Side-chain changes in a nanobody against a WG repeat-containing protein

An acidic protein surface is well solvated, and a binder must compensate for the water it strips from each carboxylate. The WG repeat-containing protein of Flavobacterium alkalisoli posed this problem at a site built largely from strands, where aspartates and glutamates lay among hydrophobic side chains. All structures and binding effects described here were computed rather than measured, and may be mistaken.

Target sequence: MRNIFITTLVILSSAVGAQEKSNNKPENWIKVEKDGFTGYIDEFGQEIVPAIYDDITDFGIYCPDTAVVEKDGFIGLISLIDGNQVCKPQYESMNTSDKNPNGWIMVEKDGFYGFIDCNGQEVVKPIYSNIEIATENGTEQ

Starting nanobody (VHH): EVQLVESGGGLVQTGDSLRLSCAASGSISKIRASAWFRQAPGKQRELVARVYRARPNDYADFAKVRFTISRDTAKQTVYLQMSSLRPEDTAVYYCAVDTLVQRYWGQGTQVTVSS

Folding the sequences together gives this model.
Amino acid sequence: MRNIFITTLVILSSAVGAQEKSNNKPENWIKVEKDGFTGYIDEFGQEIVPAIYDDITDFGIYCPDTAVVEKDGFIGLISLIDGNQVCKPQYESMNTSDKNPNGWIMVEKDGFYGFIDCNGQEVVKPIYSNIEIATENGTEQ
Amino acid sequence: EVQLVESGGGLVQTGDSLRLSCAASGSISKIRASAWFRQAPGKQRELVARVYRARPNDYADFAKVRFTISRDTAKQTVYLQMSSLRPEDTAVYYCAVDTLVQRYWGQGTQVTVSS
Repeated sequence: MRNIFITTLVILSSAVGAQEKSNNKPENWIKVEKDGFTGYIDEFGQEIVPAIYDDITDFGIYCPDTAVVEKDGFIGLISLIDGNQVCKPQYESMNTSDKNPNGWIMVEKDGFYGFIDCNGQEVVKPIYSNIEIATENGTEQ
Repeated sequence: EVQLVESGGGLVQTGDSLRLSCAASGSISKIRASAWFRQAPGKQRELVARVYRARPNDYADFAKVRFTISRDTAKQTVYLQMSSLRPEDTAVYYCAVDTLVQRYWGQGTQVTVSS
């Protein structure tokens, strides 16, 4: 006496979701200003970064794929891939130290310090009143 | 390298006023904020006040009534006006200047408030 087995045919659909990679390189972006706010358009006139920022740093200062932005007195990060926010403007300060071995960005929020990585993830929550990076010749904050 | 130089510290009595100044030794491009911090013996450094280019000033609770931060952007100078000083205000006061990517620190100036 044999049990009846129901064999389900699973058709595996390969959705090759190739994320479209932009050929738009940041060196081709054109800085624009509107009502005192800074943004960028591409070389074809398409808006890449809306003109909503009080300031945008030079590219690649902390991380090769990001720029630091200021909006309404707060600091965040935008992607140099697509101009979108990697980290929304929410920090009172950002600082990096050449002596930070992980390449993390020190951030200040509500008077407390932490770190984010280049993807905008809080790898150290901003809950510390002071952070000192141990070095042989001193500390930086 | 640009250095910040604080001045105006010293020994004063309870109830006195004191004005601290902090000036940059050279040009700092695109200053977004300037601040005063203080550190008392055996304590962690704490924010006293911060003046922003683009938002309202921040004050620590102990400073909200008695201290006023201000700046002269043409001179790259930040001031802290301290009034009604108390012995617990005794500390080394440090200025800081922020751009988007860097914070500059002063060496500190001692404020001592006797009873």

Residues were numbered sequentially along each chain, not by an antibody convention. Each round changed the reference, meaning the best binder up to that point.

Round 1 combined A54H in CDR2 with V101T in CDR3. Binder Ala54 had grazed target Asp54, Glu70, Asp72 and Gly73, while Val101 had rested against target Thr57 and Ile61 and made a backbone hydrogen bond to Tyr62. The predicted outcome was a loss of binding, and the pair was dropped. No reliable binding mode emerged, and neither change could be blamed alone.

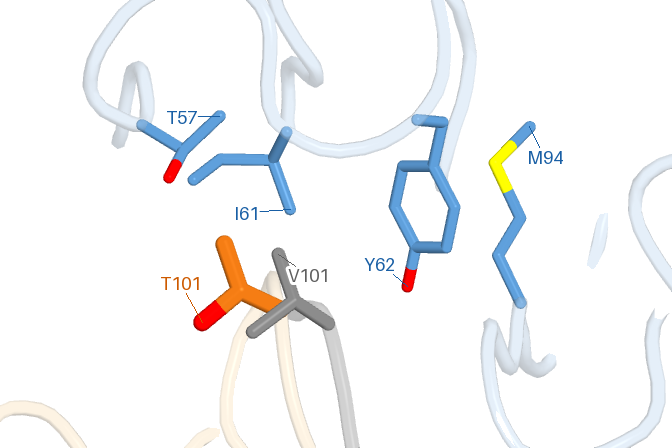
V101T near target Thr57, Ile61 and Tyr62, with the old side chain gray, the new one orange and target residues blue. Only one of the repeated predictions is pictured each time, with dashes for its possible hydrogen bonds; the text counts only contacts that most of the models share.

Round 2 made R55F in CDR2, where the arginine had lain against target Gly73 and Phe74. With R55F in place, the binder was predicted to fall far short of the reference. Its placement was uncertain, but a flexible cation plausibly suited these acidic surroundings better than a neutral ring.

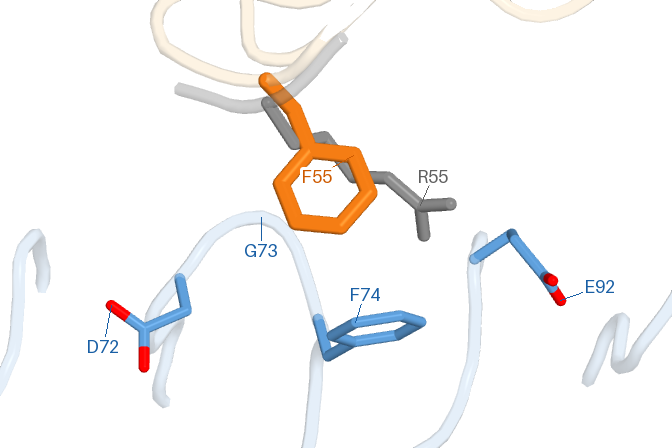
R55F, overlaid on the earlier pose, near target Gly73 and Phe74.

Round 3 tested D98E in CDR3, lengthening an aspartate that had only brushed target Ser93. The mutant showed diminished binding in the model and was discarded. Because charge was conserved, the extra methylene may have disturbed the loop, although no dependable structure supported this.

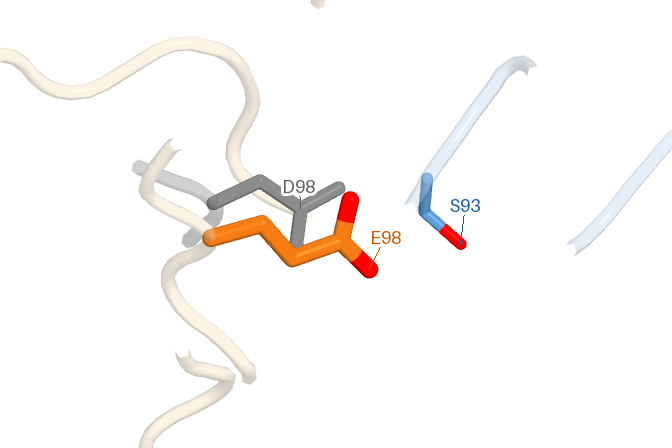
D98E beside target Ser93.

Round 4 introduced K30T in CDR1, where the lysine had formed a salt bridge with target Asp55. The variant was predicted to be better able to bind and became the reference. Thr30 made no lasting contact, but CDR3 shifted. Binder Leu100 and Val101 left target Thr57, and Val101 exchanged Ile61 for Phe59 and Val68, gaining a main-chain hydrogen bond with target Thr96. This seating apparently outweighed the lost ion pair.

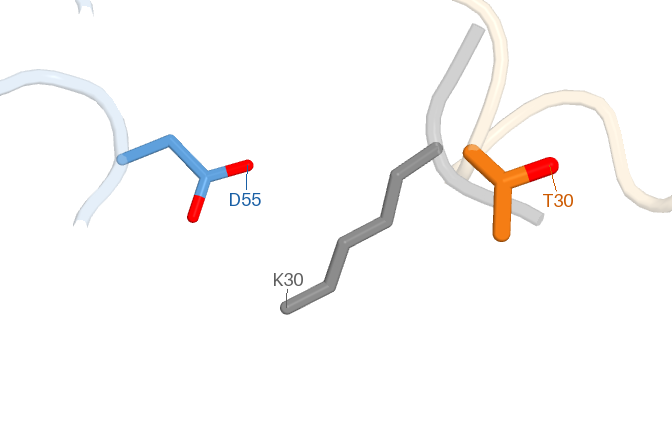
K30T beside target Asp55.

Round 5 made R32Y in CDR1. The arginine had paired with target Glu70, leaned on Ile75 and hydrogen-bonded to the backbones of Gly73 and Glu92. The computed outcome was a large loss of binding, with no well-defined complex. In this background, tyrosine seemingly could not compensate for the arginine's polar network.

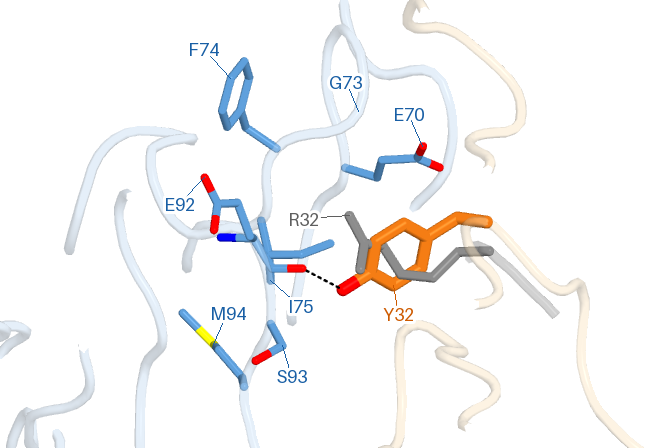
R32Y among target Glu70, Gly73, Ile75 and Glu92.

Round 6 paired V101N with R103N in CDR3. Val101 had contacted target Phe59, Val68 and Thr96, and Arg103 had formed a salt bridge with target Glu108 and a hydrogen bond to Tyr113. With both asparagines in place, the binder was expected to underperform the reference severely. It could not be placed reliably; lost nonpolar surface, lost charge or both may have been responsible.

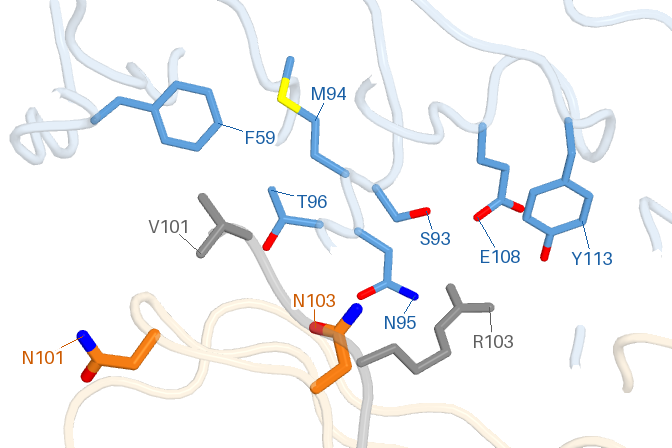
V101N and R103N, overlaid on the earlier pose, near target Phe59, Thr96, Glu108 and Tyr113.

Round 7 combined A54H, R55K and V101T. Ala54 had skimmed target Glu70, Asp72 and Gly73, Arg55 had covered target Asp72 through Phe74, and Val101 had engaged target Phe59, Val68 and Thr96. The mutant showed enhanced predicted binding, and all three changes were kept. His54 settled against target Asp54, Lys55 stayed on Gly73 and Phe74, and Thr101, branched like valine, preserved its predecessor's contacts. Binder Gln102 gained hydrogen bonds to target Thr96, and the Arg103 backbone gained one to target Asn95. Since A54H and V101T had fared poorly together in round 1, their value presumably depended on K30T, R55K or both.

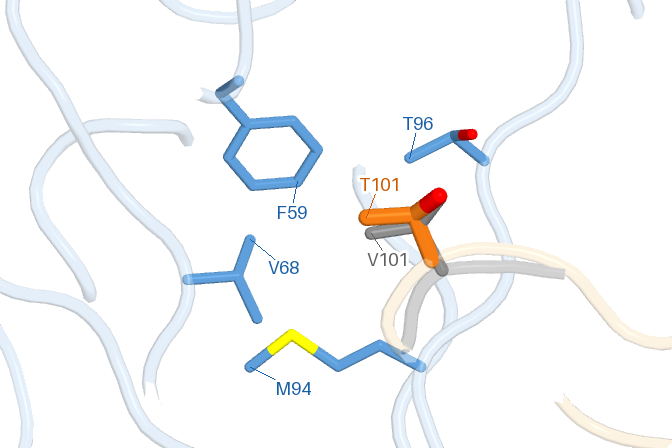
V101T near target Phe59, Val68 and Thr96.

Round 8 applied R32Y to this new reference, in which Arg32 had still engaged target Glu70, Gly73, Ile75 and Glu92. The variant was predicted to be far less able to bind, and its orientation was unresolved. The round 7 changes had evidently not made the arginine replaceable.

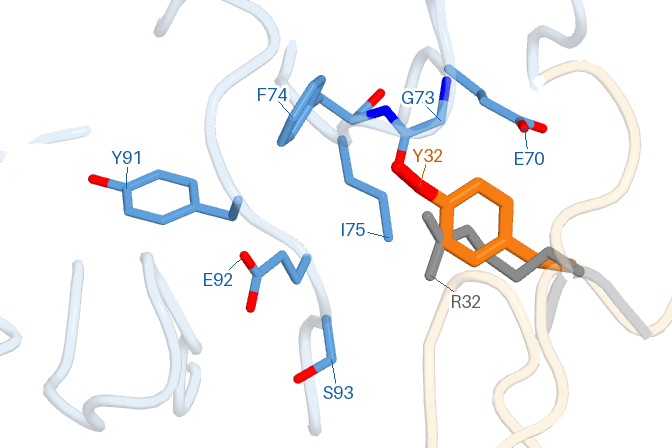
R32Y near target Glu70, Gly73, Ile75 and Glu92.

Round 9 joined S34M in CDR1 with Y52F in CDR2. Ser34 had made no persistent contact, and Tyr52 had lightly touched target Gly73 and Glu92. The modelled outcome was a gain in binding, and both changes were carried forward. Phe52 lay against target Glu92, whereas Met34 found no steady partner on the target. Losing the hydroxyl may have let the ring sit closer, or methionine may have supported the loops from within; their effects were not separated.

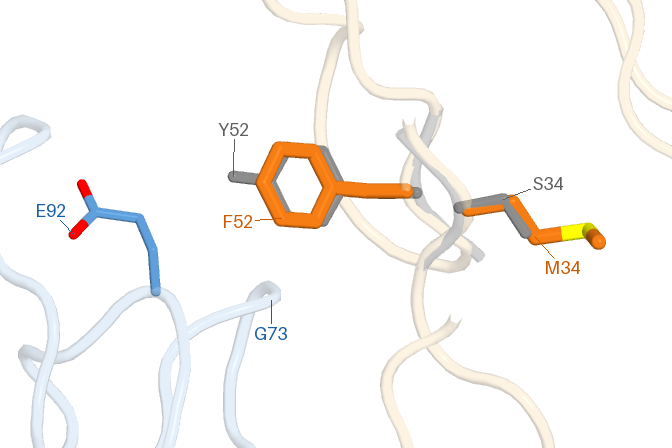
Y52F and S34M with target Gly73 and Glu92.

Round 10 tested R32L, replacing the arginine that had linked target Glu70 with the Gly73 and Glu92 backbones beside Ile75. With leucine in place, the binder was computed to trail the reference by a wide margin. No trustworthy pose resulted. Leucine might have suited Ile75, but its side chain offered no hydrogen bonds to the surrounding oxygens.

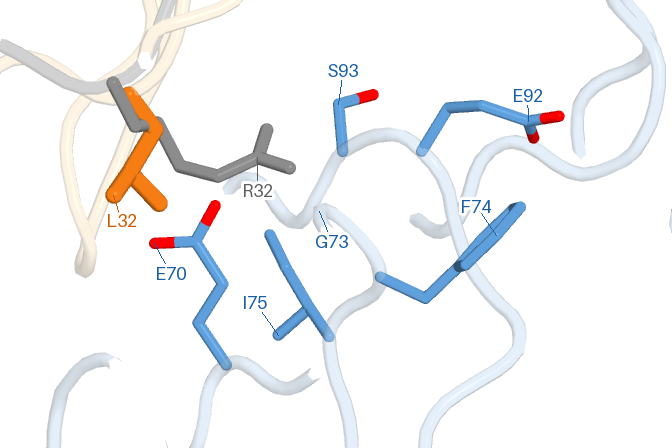
R32L, overlaid on the earlier pose, near target Glu70, Ile75 and Glu92.

Round 11 made R32Y, with the arginine's contacts to target Glu70, Gly73, Ile75 and Glu92 as before. The mutant showed enhanced binding in the model and became the reference. Tyr32 packed against all four residues and hydrogen-bonded to the Gly73 backbone. Binder His54 now touched and hydrogen-bonded to target Glu70, while Lys55 formed a salt bridge with target Glu92, so neighbours appeared to take over the arginine's polar duties. Only S34M and Y52F distinguished this variant from that of round 8, suggesting that one or both had allowed the ring to fit.

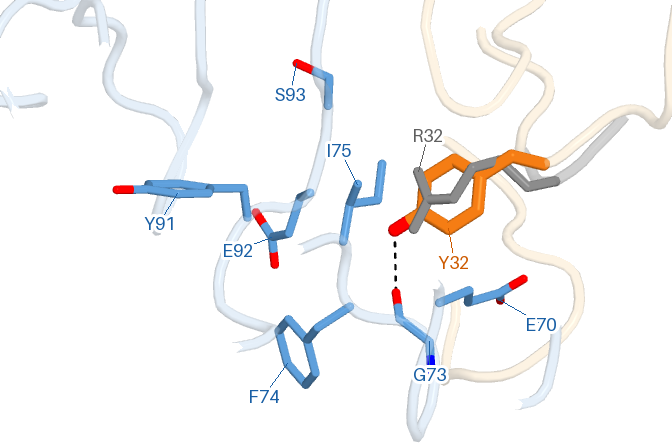
R32Y surrounded by target Glu70, Gly73, Ile75 and Glu92.

Round 12 introduced H54L, where the histidine had rested on target Asp54 and Glu70 and hydrogen-bonded to the latter. The variant was expected to be much less able to bind and was set aside. Although its geometry remained uncertain, a purely nonpolar side chain was probably a poor neighbour for two carboxylates.

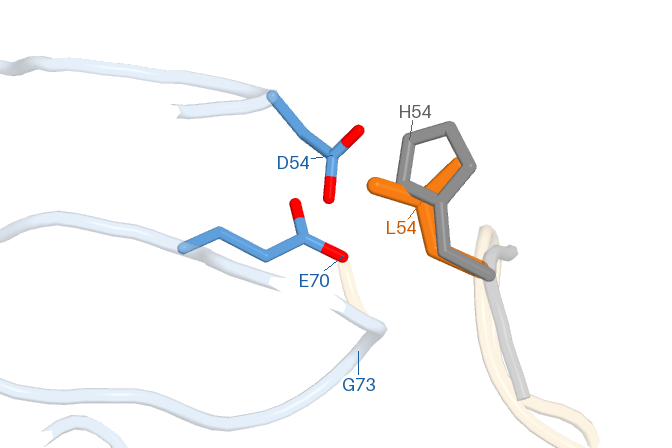
H54L, overlaid on the earlier pose, near target Asp54 and Glu70.

Round 13 made F52L, removing the ring that had lain against target Glu92. The predicted outcome was a steep loss of binding, without a settled pose. A flat aromatic face may have covered the glutamate, or supported binder Tyr32, in a way that branched leucine could not.

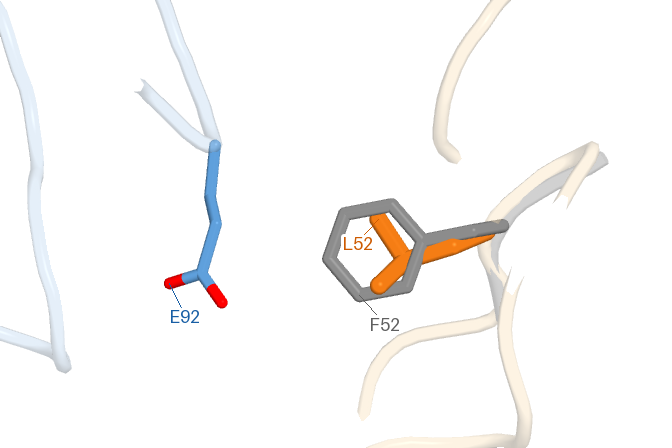
F52L, overlaid on the earlier pose, beside target Glu92.

Round 14 combined R53Y in CDR2 with D98N in CDR3. Arg53 had formed salt bridges with target Asp55 and Glu70, while Asp98 had scarcely reached target Ser93. With both changes in place, the binder greatly underperformed the reference in the model and had no clear placement. Lost ion pairs were a likely cause, but round 3 had suggested that position 98 was sensitive too.

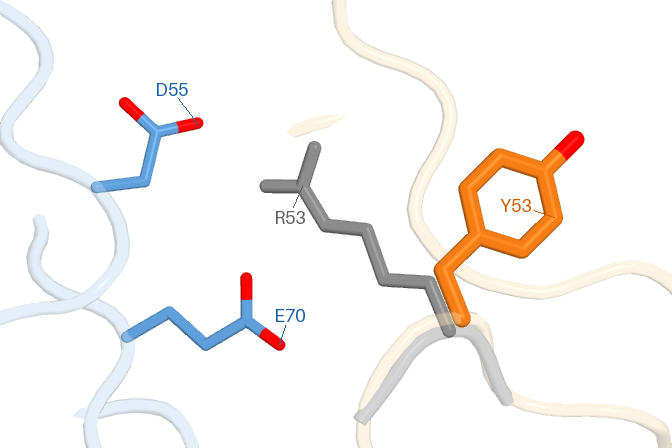
R53Y, overlaid on the earlier pose, near target Asp55 and Glu70.

Round 15 tested Y32K, where the tyrosine had nestled among target Glu70, Gly73, Ile75 and Glu92. The mutant showed sharply diminished predicted binding and gave no reliable complex. Positive charge alone seemed insufficient here; arginine and tyrosine both offered a flat, hydrogen-bonding group that lysine lacked.

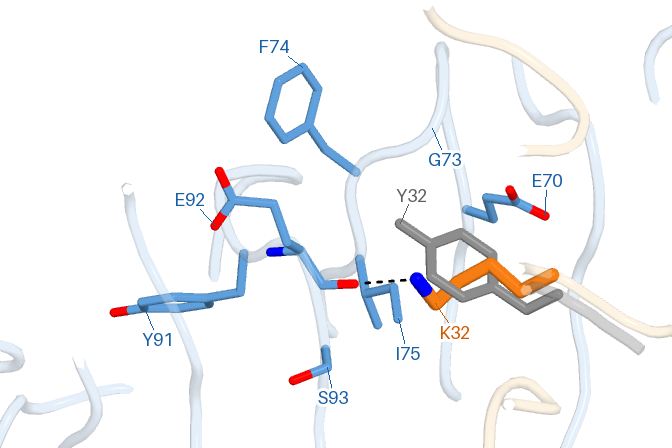
Y32K among target Glu70, Gly73, Ile75 and Glu92.

Round 16 made R103M. The arginine had paired with target Glu108 and hydrogen-bonded to Tyr113 and, through its backbone, to Asn95. The variant was computed to be far less able to bind, and its contacts could not be established. Methionine kept much of the length, so the loss pointed to the charged guanidinium group, consistent with round 6.

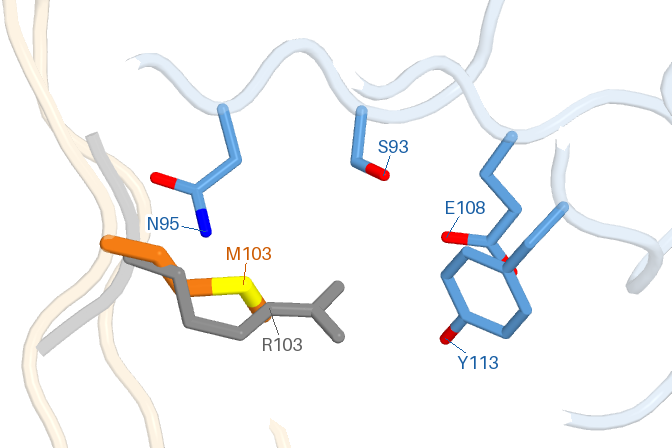
R103M, overlaid on the earlier pose, near target Asn95, Glu108 and Tyr113.

Round 17 combined S29T in CDR1 with K55R and P56A in CDR2. Ser29 and Pro56 had lacked stable target contacts, while Lys55 had lain on target Gly73 and Phe74 and paired with Glu92. The predicted outcome was no real change in binding, and the reference was retained. Thr29 and Ala56 were likewise unengaged. Arg55 kept the packing without the salt bridge, suggesting that this ion pair was dispensable, unless the other changes compensated.

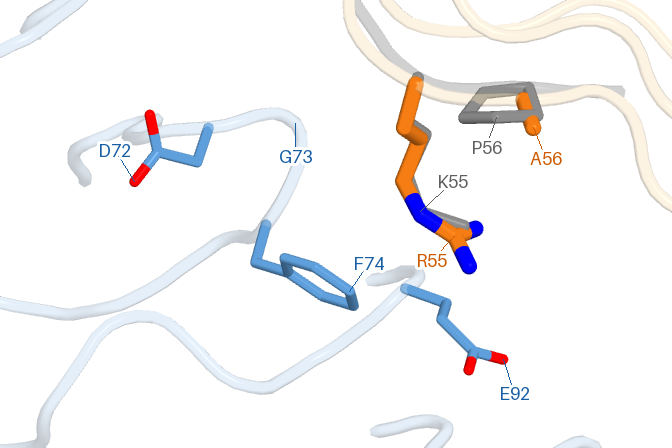
K55R and P56A near target Gly73, Phe74 and Glu92.

The best design overall came from round 11 and carried K30T, R32Y, S34M, Y52F, A54H, R55K and V101T. It was predicted to bind far better than the starting nanobody, with a confidently modelled interface.

Final nanobody: EVQLVESGGGLVQTGDSLRLSCAASGSISTIYAMAWFRQAPGKQRELVARVFRHKPNDYADFAKVRFTISRDTAKQTVYLQMSSLRPEDTAVYYCAVDTLTQRYWGQGTQVTVSS

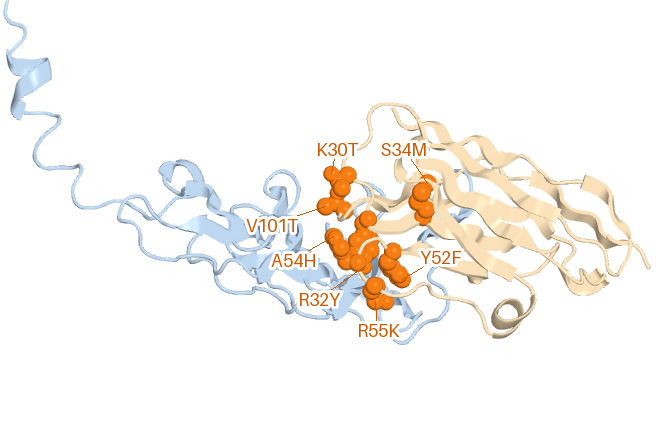
The final complex, with the target pale blue, the binder pale orange and side chains that differ from the start as orange spheres.

Taken together, the predictions favored a binder that met the target's carboxylates with cations and hydrogen bond donors: Arg53 against Asp55 and Glu70, His54 against Asp54 and Glu70, Arg103 against Glu108, and lysine or arginine at position 55. They favored aromatic rings at binder positions 32 and 52, although tyrosine surpassed Arg32 only once Met34 and Phe52 were present. A compact, branched threonine or valine at position 101 suited target Phe59 and Val68. Binder Arg50 and Leu100 also supplied salt bridges and packing, respectively, but were never varied.

The predictions disfavored leucine at binder positions 32, 52 and 54, lysine at 32, glutamate at 98, and the hydrophobic replacements tried at 55 and 103. Nor did they reward every ion pair, since threonine was preferred to the salt-bridging Lys30. Positive charge appeared to help on this acidic surface only where the side chain's shape and the seating of the loops also fitted.